# Fitting an antibody to a charged helical surface

A surface rich in charged side chains is difficult to grip. Water already satisfies its polar groups, so a binder must supply partners for those it covers while making use of the nonpolar area between them. The site considered here, on phosphoribosyl-ATP pyrophosphatase from Pyrodictiaceae, poses this problem: its helices and an adjoining loop mix acidic and basic residues with tyrosines and aliphatic side chains.

Target sequence: MSTTLGFLDHLYKVVLDRIKNPRPGSYTATIAKQGLPFAVKKVLEESGELGIELLVGSRQRVVEEAADLLYHLLVALALKGVDVKDVAKELVKRHESRTR

Starting antibody Fv: VH: EVQLVQSGAEVKKPGASVKVSCKASGYRFTNYYMHWVRQAPGQGLEWIGYILLDLGQITYARKFQGRVTMTADTSTSTVYMELSSLRSEDTAVYYCARANFLSPFVLEYWGQGTLVTVSS VL: DVQVTQSPSSLSASVGDRVTITCRSSQSLLDSSGIQVLSWYLHKPGKAPQLLIYEASNRASGVPDRFSGSGSGTDFTLTISSLQPEDFATYYCQQDLDDTITFGQGTKVEIK

Co-folded model of the target and the binder:
């Protein structure tokens, strides 16, 4: 399995599958069942936890909380109907504006 | 470092209950699955169930439904597994094991085990 | 329920040997996301089990390169390319297709 940020597109597709085909043991399905407001709450909570780890935590703890934040962001985007590729396209657009 | 530290060995009589604890450290306790697995003498590993922390979702293996209860105390980062109506066949080492929410059934970290002996 | 069966139940081997253990499932372990939901564990008496392989072929963090997993569908293999003294243990496969866990009966690897 790739360890690059390209994995985020793959993970987004897994998130979509878990929302579409919910299972009792699925974390994603559990969050999706509660709806977009709950997913947004998780994003805010995880961003706060990452902030704490950035200030006083170890490198490993920062990596773990950043991963938690990124995952919950993907769930919220999926529930809003926003593809992670469109987020990437926006960043590419801004970067290419600088380099042309 | 992730650590799961379980309560000490227990000796029980048939018909009693046992409550085993698993205290977690080295990570944020919520957003993880905590599973329980046992091994009876001379036998293989047997899955009991899990609790998904902080959301509180619980699943028990069919064999244990009606006899097992899992609970958690987030203030102490501790998960509990209680098994009731004990029989001699319940003599086993009981393990807690953690899975992350992306791989909820991949048991990546394990406690040291708790021996529960059921004898008359 | 999905059943998994290991073969052999036990084997004797020497340090340096190539060891192969198989796990057969009663049904395909390919989930809806295209993942083979099969893991391998190592277990020594008096110690907690240790994850070796997940998703059929991915080595867990810290697991030496001599351990490899392969297979798909119903047939899976754990291979130890050159057995080391610390590898004498019992090995278990695990499936989780239906959001429940079933372990194989175990394969004991003993010193010859």
């Amino acid at each position: 399995m790739s360890t690059t940020l390209g994995f985020l597109d793959h993970l987004y597709k897994v998130v979509l599958d878990r929302i579409k085909n919910p299972r009792p043991g699925s974390y994603t399905a559990t969050i999706a069942k509660q709806g977009l407001p709950f997913a947004v709450k998780k994003v805010l909570e995880e961003s706060g936890e990452l902030g704490i780890e950035l200030l006083v935590g170890s490198r490993q703890r920062v990596v773990e909380e950043a991963a938690d934040l990124l995952y919950h962001l993907l769930v919220a985007l999926a529930l809003k109907g926003v593809d992670v590729k469109d987020v990437a396209k926006e960043l590419v657009k801004r970067h290419e504006s600088r380099t042309r | 470092e992730v650590q799961l530290v379980q309560s000490g060995a227990e000796v029980k009589k048939p018909g009693a209950s046992v409550k085993v604890s698993c205290k977690a450290s080295g990570y944020r306790f919520t957003n993880y699955y905590m599973h329980w697995v046992r091994q009876a003498p001379g036998q293989g590993l047997e899955w009991i169930g899990y609790i998904l922390l902080d959301l509180g979702q619980i699943t028990y293996a069919r064999k244990f439904q009606g006899r097992v209860t899992m609970t958690a105390d987030t203030s102490t980062s501790t998960v509990y597994m209680e098994l009731s109506s004990l029989r001699s066949e319940d003599t086993a080492v009981y393990y807690c094991a953690r899975a992350n929410f992306l791989s909820p059934f991949v048991l990546e970290y394990w406690g040291q085990g708790t021996l529960v002996t059921v004898s008359s | 329920d999905v059943q998994v069966t290991q073969s052999p139940s036990s084997l004797s081997a020497s340090v340096g040997d190539r060891v192969t253990i198989t796990c057969r499932s009663s049904q395909s372990l390919l989930d809806s996301s295209g993942i083979q939901v099969l893991s391998w564990y190592l277990h020594k008496p008096g110690k907690a089990p240790q994850l070796l392989i997940y998703e059929a072929s991915n080595r867990a963090s810290g697991v030496p390169d001599r351990f490899s997993g392969s297979g798909s569908g119903t047939d899976f293999t754990l291979t130890i390319s050159s057995l080391q003294p610390e590898d004498f243990a019992t090995y278990y496969c695990q499936q989780d297709l239906d959001d429940t866990i079933t372990f194989g009966q175990g394969t004991k690897v003993e010193i010859k």

Numbering runs sequentially along each chain, and antibody residues are labelled heavy or light. All structures are computed, and the effect of each replacement is inferred from those predictions, not measured. Each design is made from, and compared with, the best one so far, called the incumbent.

## The light chain in CDR-L1 and CDR-L3

Light Ser33Ala is predicted to boost binding. The serine hydrogen-bonds to target Asp17 and Arg18, whereas alanine rests against Asp17 and hydrogen-bonds to it through the backbone. An exposed hydroxyl often gains little by exchanging water for a protein partner, so a methyl group may serve better here. Contacts also shift in the heavy chain, where Arg28 gains a salt bridge to target Asp68, and the benefit need not be wholly local. This design becomes the incumbent.

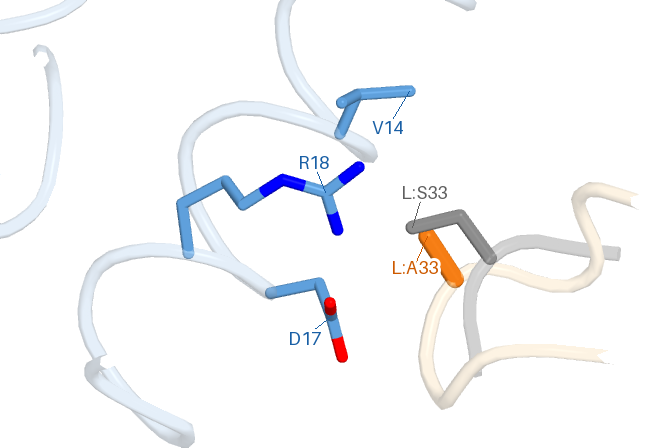
Light Ser33Ala, with the old side chain in gray, the new one in orange, and target Val14, Asp17 and Arg18 in blue. The close-ups each come from a single predicted structure, whose polar contacts are dashed; a bond that most other predictions lack is treated as absent in the text.

At the same position, light Ala33Gly is predicted to diminish binding. Glycine preserves the backbone hydrogen bond to target Asp17 but has no side chain to lay against it. The comparison suggests that the methyl group contributes useful packing, although the greater flexibility of glycine could also matter. Alanine stays.

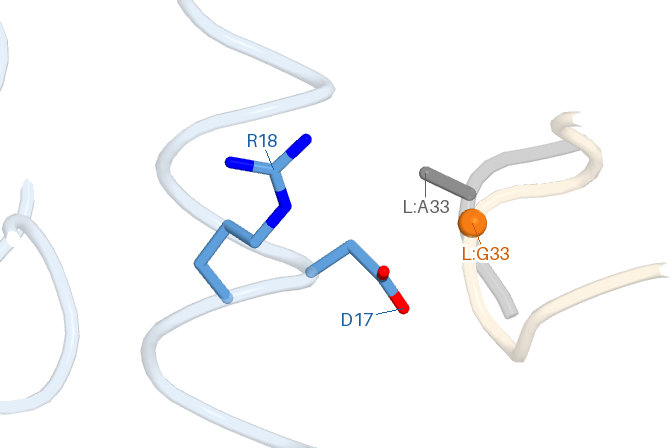
Light Ala33Gly beside target Asp17 and Arg18.

In CDR-L3, light Leu97Phe leaves predicted binding essentially unchanged. Leucine only grazes target Arg23, and with phenylalanine a backbone hydrogen bond forms to that residue. The ring itself finds no packing partner, which may be why the added bulk brings no advantage. The incumbent keeps its leucine.

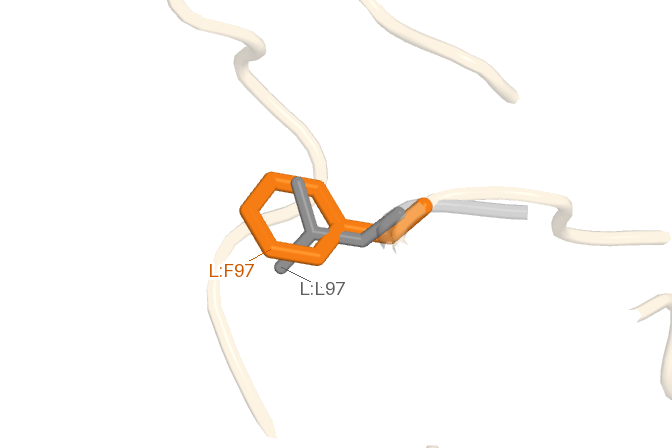
Light Leu97Phe, with no target residue near enough to be drawn.

The neighbouring replacement, light Asp98Thr, is predicted to boost binding. Neither side chain makes a lasting contact with the target, and the changes elsewhere look unhelpful: heavy Arg28 loses its salt bridge to target Asp68 and approaches the like charge of target Lys42. The contacts therefore do not explain the gain. Threonine is carried forward.

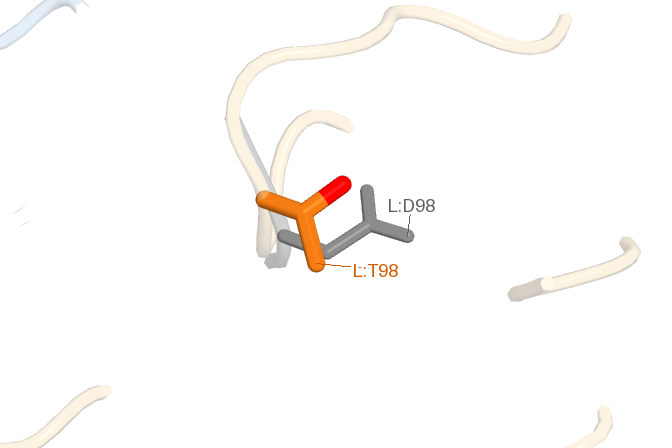
Light Asp98Thr, with no target residue within drawing distance.

For the pair light Asp31Glu/Ser32Phe, the prediction is greatly diminished binding. In the incumbent, light Asp31 forms a salt bridge with target Arg23, while light Ser32 hydrogen-bonds to target Asp17 and lies against Asn21. The new side chains cannot be placed reliably. Lengthening the acid and exchanging a small hydroxyl-bearing residue for a ring could each upset this polar arrangement, but their effects cannot be separated. Neither is kept.

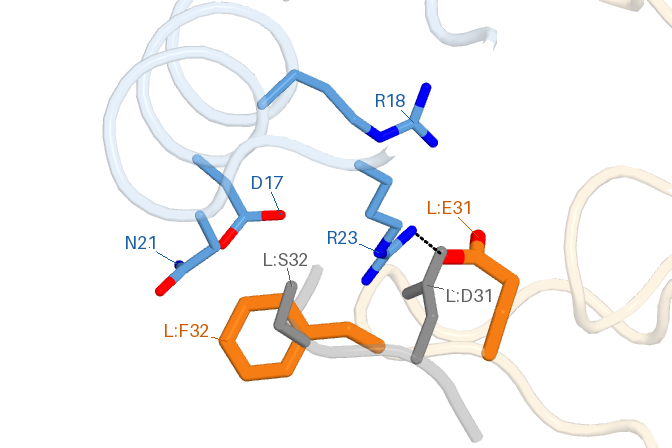
Light Asp31Glu/Ser32Phe with target Asp17, Arg18, Asn21 and Arg23.

## Acidic residues opposite CDR-H1 and CDR-L1

Heavy Asn31Lys is predicted to boost binding. Asparagine makes hydrogen bonds to target Lys42 and Glu46; the longer, positively charged lysine forms salt bridges with target Glu46 and Glu49. It also lies near target Lys42, but attraction to the glutamates plausibly outweighs that repulsion. Among other shifts, heavy Leu55 gains contact with target Ile31, and light Asp31 loses its salt bridge to target Arg23. The lysine joins the incumbent.

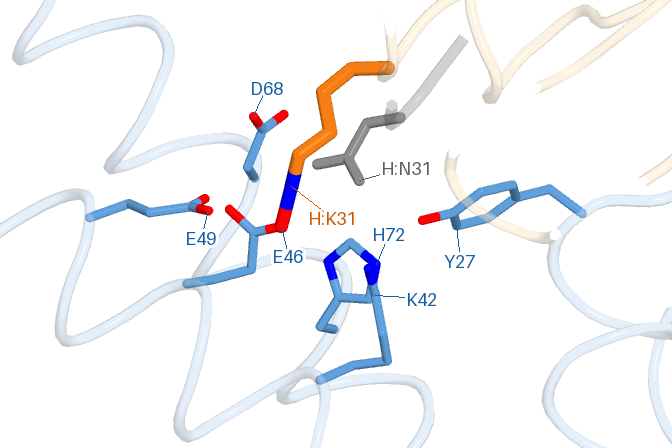
Heavy Asn31Lys among target residues including Tyr27, Lys42, Glu46 and Glu49.

Light Ala33Trp is predicted to diminish binding sharply. Alanine offers packing and a backbone hydrogen bond at target Asp17, but the tryptophan design yields no dependable bound structure for comparison. The fused indole ring may be too large or the wrong shape for this location, though no particular clash can be identified. Alanine is retained.

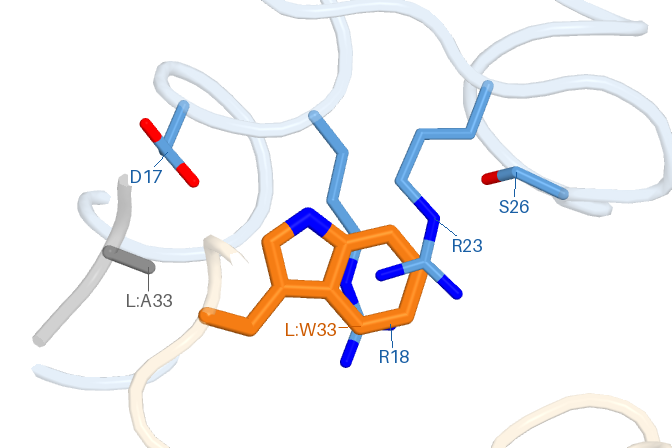
Light Ala33Trp with target Asp17, Arg18, Arg23 and Ser26.

## CDR-H2 and the surface around target Thr30

With heavy Leu55Ser, binding is predicted to diminish. Leucine spreads across a patch formed by target Tyr27, Thr30, Ile31 and Phe38, whereas serine scarcely reaches Thr30. Heavy Asp54 picks up contact with target Tyr27, apparently without making up the difference. A branched hydrocarbon can shield such a patch from water, and losing that cover is the likely cost. Leucine remains.

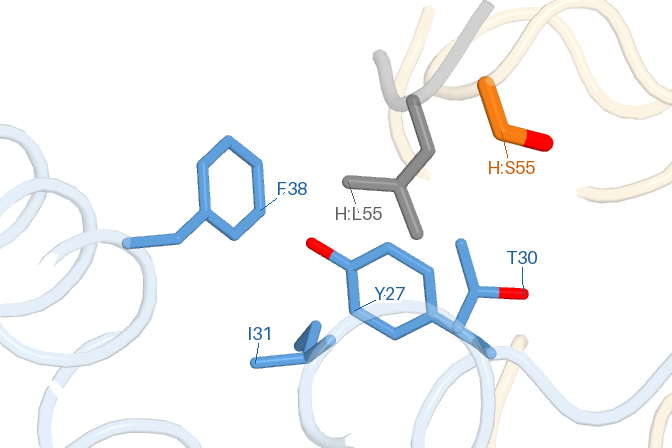
Heavy Leu55Ser facing target Tyr27, Thr30, Ile31 and Phe38.

Further along the loop, heavy Gln57Tyr is predicted to diminish binding. Glutamine both lies against target Thr30 and hydrogen-bonds to it. Tyrosine makes only glancing contact with target Gly25 and Thr30, and heavy Leu55 loses touch with target Ile31. Although tyrosine can form hydrogen bonds, its rigid ring probably cannot put the hydroxyl where the flexible glutamine puts its amide. The incumbent stands.

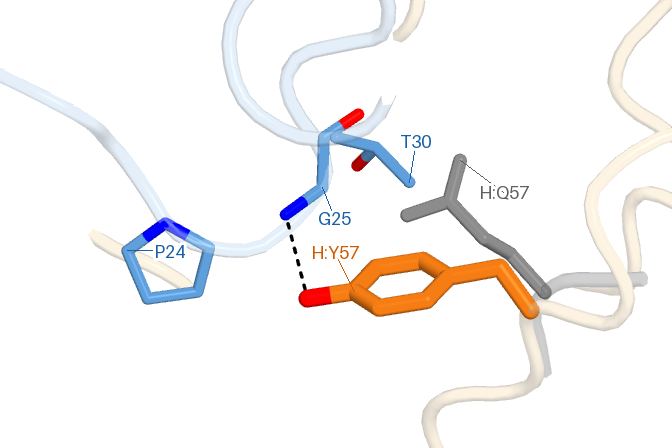
Heavy Gln57Tyr near target Pro24, Gly25 and Thr30.

## CDR-L1 along the target helix

Light Ile35Tyr has little effect on predicted binding. Isoleucine brushes target Val14 and Arg18, while tyrosine settles against Val14 and hydrogen-bonds to target His10. These added contacts may only repay the cost of ordering the side chain and removing its water. A fuller set of contacts does not guarantee a better design, and isoleucine is kept.

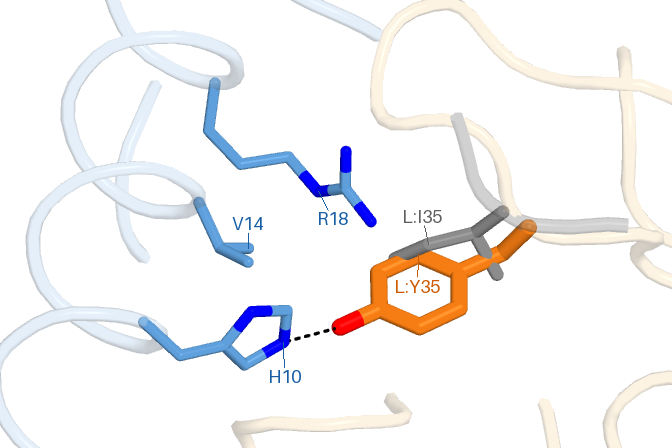
Light Ile35Tyr alongside target His10, Val14 and Arg18.

The replacement light Ser32Val is predicted to diminish binding severely. In the incumbent, serine hydrogen-bonds to target Asp17 and Asn21 and fits closely against Asn21; the placement of valine is too uncertain to interpret. Valine lacks the hydroxyl and branches near the backbone, so either lost hydrogen bonding or crowding could be responsible. Losing this serine might also account for the result with light Asp31Glu/Ser32Phe, although the glutamate's effect remains unknown. Serine stays.

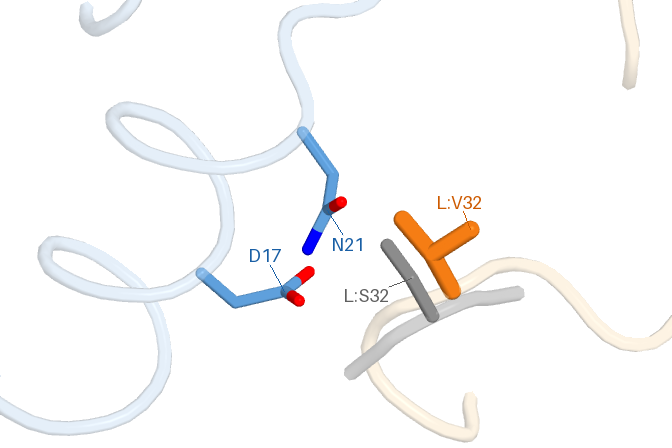
Light Ser32Val next to target Asp17 and Asn21.

## Both chains around the target's loop and aromatic residues

Together, heavy Leu55Asp/light Asp96Asn are predicted to diminish binding greatly. Aspartate at heavy 55 gives up the leucine's packing against target Tyr27, Thr30, Ile31 and Phe38, leaving only a faint touch on Thr30. Asparagine at light 96 retains the backbone hydrogen bond to target Arg23 but, being neutral, loses the salt bridge. Heavy Lys31 also loses its salt bridge to target Glu49. The result agrees with heavy Leu55Ser in suggesting that short polar residues suit the nonpolar patch poorly, but the share due to each replacement is unknown. Both are discarded.

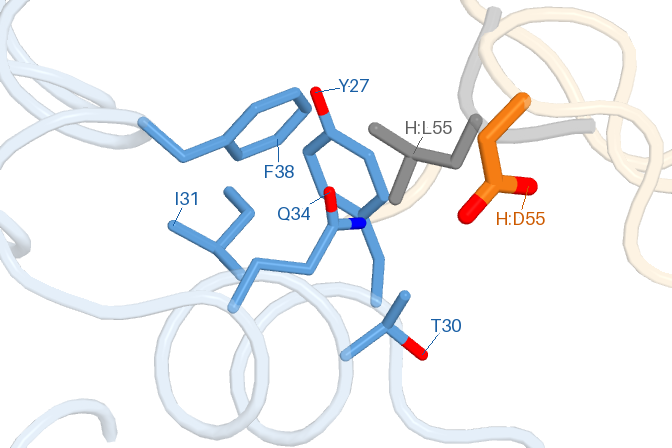
Heavy Leu55Asp with target Tyr27, Thr30, Ile31, Gln34 and Phe38.

The combination heavy Phe101Tyr/light Asp99Gly is predicted to boost binding. In CDR-H3, tyrosine preserves the phenylalanine's packing against target Tyr27 and Tyr71 and adds a hydrogen bond to target Asp68. In CDR-L3, glycine surrenders most of the aspartate's contact with target Pro24. Adding a polar partner without sacrificing aromatic contact is an attractive explanation, but glycine also removes a charge and frees the backbone, so neither replacement can be credited alone. Both enter the incumbent.

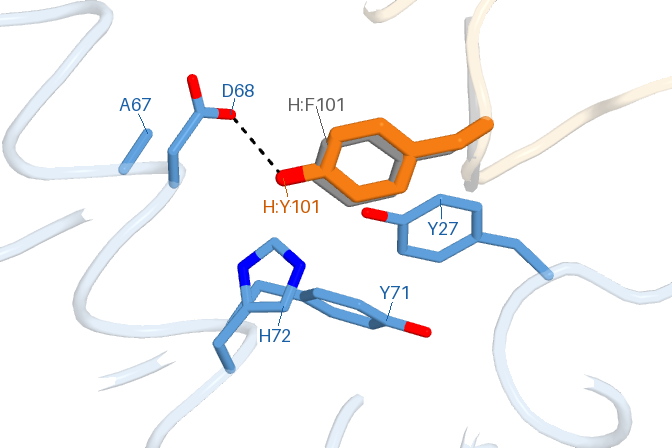
Heavy Phe101Tyr among target Tyr27, Ala67, Asp68, Tyr71 and His72.

## CDR-L1 at the rim of the site

Predicted binding holds steady with light Gln36Asn. Neither amide engages the target consistently, so shortening the side chain by a methylene group has little to disturb. Heavy Tyr101 gains contact with target His72, with no evident benefit. Glutamine is retained.

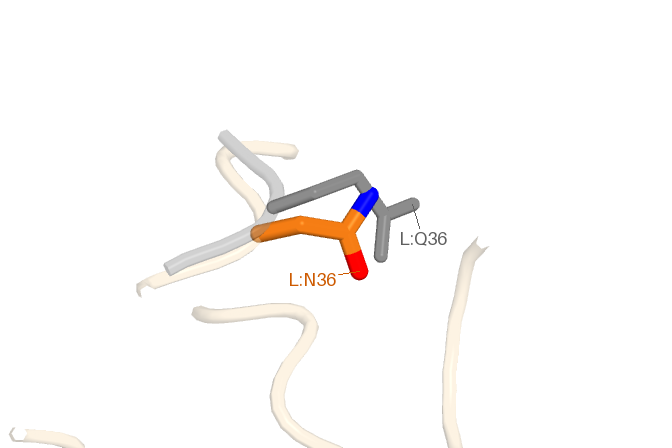
Light Gln36Asn, with no target residue close enough to appear.

Light Ala33Phe leaves predicted binding about where it was. The ring lies across target His10, Lys13, Val14 and Asp17, but the backbone hydrogen bond to Asp17 disappears, suggesting an even trade. Bulk alone is thus an incomplete explanation for the tryptophan result, since a smaller aromatic group can be accommodated. Alanine and phenylalanine, the better-performing residues at this position, both pack against target Asp17. The incumbent keeps alanine.

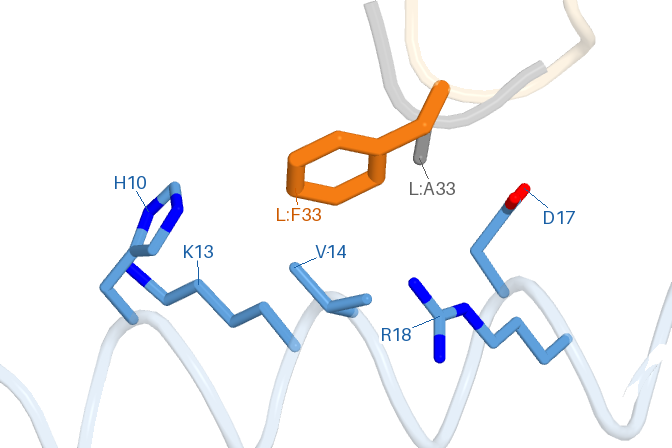
Light Ala33Phe beside target His10, Lys13, Val14, Asp17 and Arg18.

## The heavy chain around target Tyr27

Heavy Tyr33Met/Tyr101His is predicted to diminish binding by a wide margin. Heavy Tyr33 hydrogen-bonds to the backbone of target Gly25 and Tyr27 and leans on Tyr27, whereas methionine merely skims Gly25. Histidine at heavy 101 still contacts target Tyr27 and Tyr71 but lacks the hydrogen bond to Asp68. A new hydrogen bond from heavy Tyr50 to the backbone of target Gly25 does not rescue the design. The replaced tyrosines probably serve by combining a packing surface with a well-placed hydroxyl, though the loss cannot be divided between them. Both tyrosines stay.

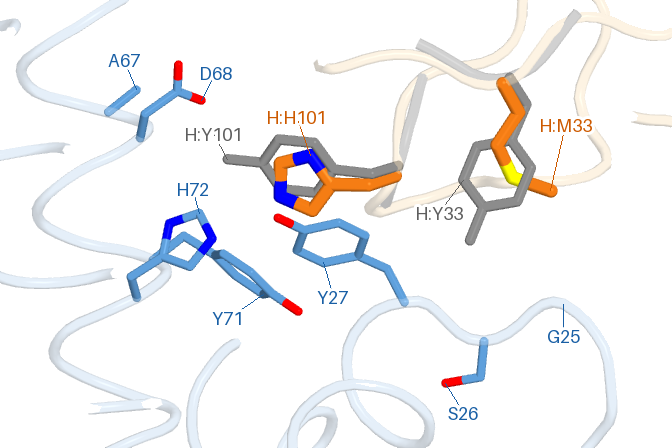
Heavy Tyr33Met/Tyr101His with target residues including Gly25, Tyr27, Asp68 and Tyr71.

## The interface as a whole

The best design carries heavy Asn31Lys/Phe101Tyr and light Ser33Ala/Asp98Thr/Asp99Gly. These replacements together are predicted to boost binding greatly over the starting antibody, and the interface is modelled with confidence.

Final sequence: VH: EVQLVQSGAEVKKPGASVKVSCKASGYRFTKYYMHWVRQAPGQGLEWIGYILLDLGQITYARKFQGRVTMTADTSTSTVYMELSSLRSEDTAVYYCARANYLSPFVLEYWGQGTLVTVSS VL: DVQVTQSPSSLSASVGDRVTITCRSSQSLLDSAGIQVLSWYLHKPGKAPQLLIYEASNRASGVPDRFSGSGSGTDFTLTISSLQPEDFATYYCQQDLTGTITFGQGTKVEIK

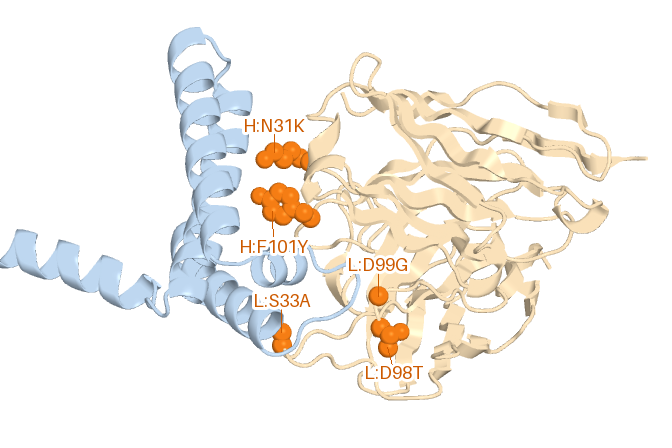
The whole final complex, with the target in pale blue, the antibody in pale orange, and side chains that differ from the start as orange spheres.

The predictions favor a heavy chain that surrounds target Tyr27 with rings and aliphatic groups. Heavy Tyr33 and Tyr101 pack there while hydrogen-bonding to the target's backbone and Asp68, respectively. Heavy Leu52 and Leu55 add nonpolar cover, the latter extending to target Ile31 and Phe38, and heavy Gln57 supplies a flexible amide for target Thr30. Opposite the acidic patch, positive charge is favored: in the final model, heavy Lys31 pairs with target Glu46, and heavy Arg28 with target Glu49 and Glu65.

On the light chain, the favored arrangement sets Asp31 against target Arg18 and Arg23, with light Asp96 also meeting Arg23. Beside target Asp17, it calls for a small hydroxyl-bearing serine at light 32 and a nonpolar contact at light 33, where alanine suffices. Larger side chains at light 35 and 97 bring no predicted gain. The replacements to avoid, on these predictions, are short polar residues at heavy 55, tyrosine at heavy 57, valine at light 32, glycine or tryptophan at light 33, and the paired changes light Asp31Glu/Ser32Phe and heavy Tyr33Met/Tyr101His.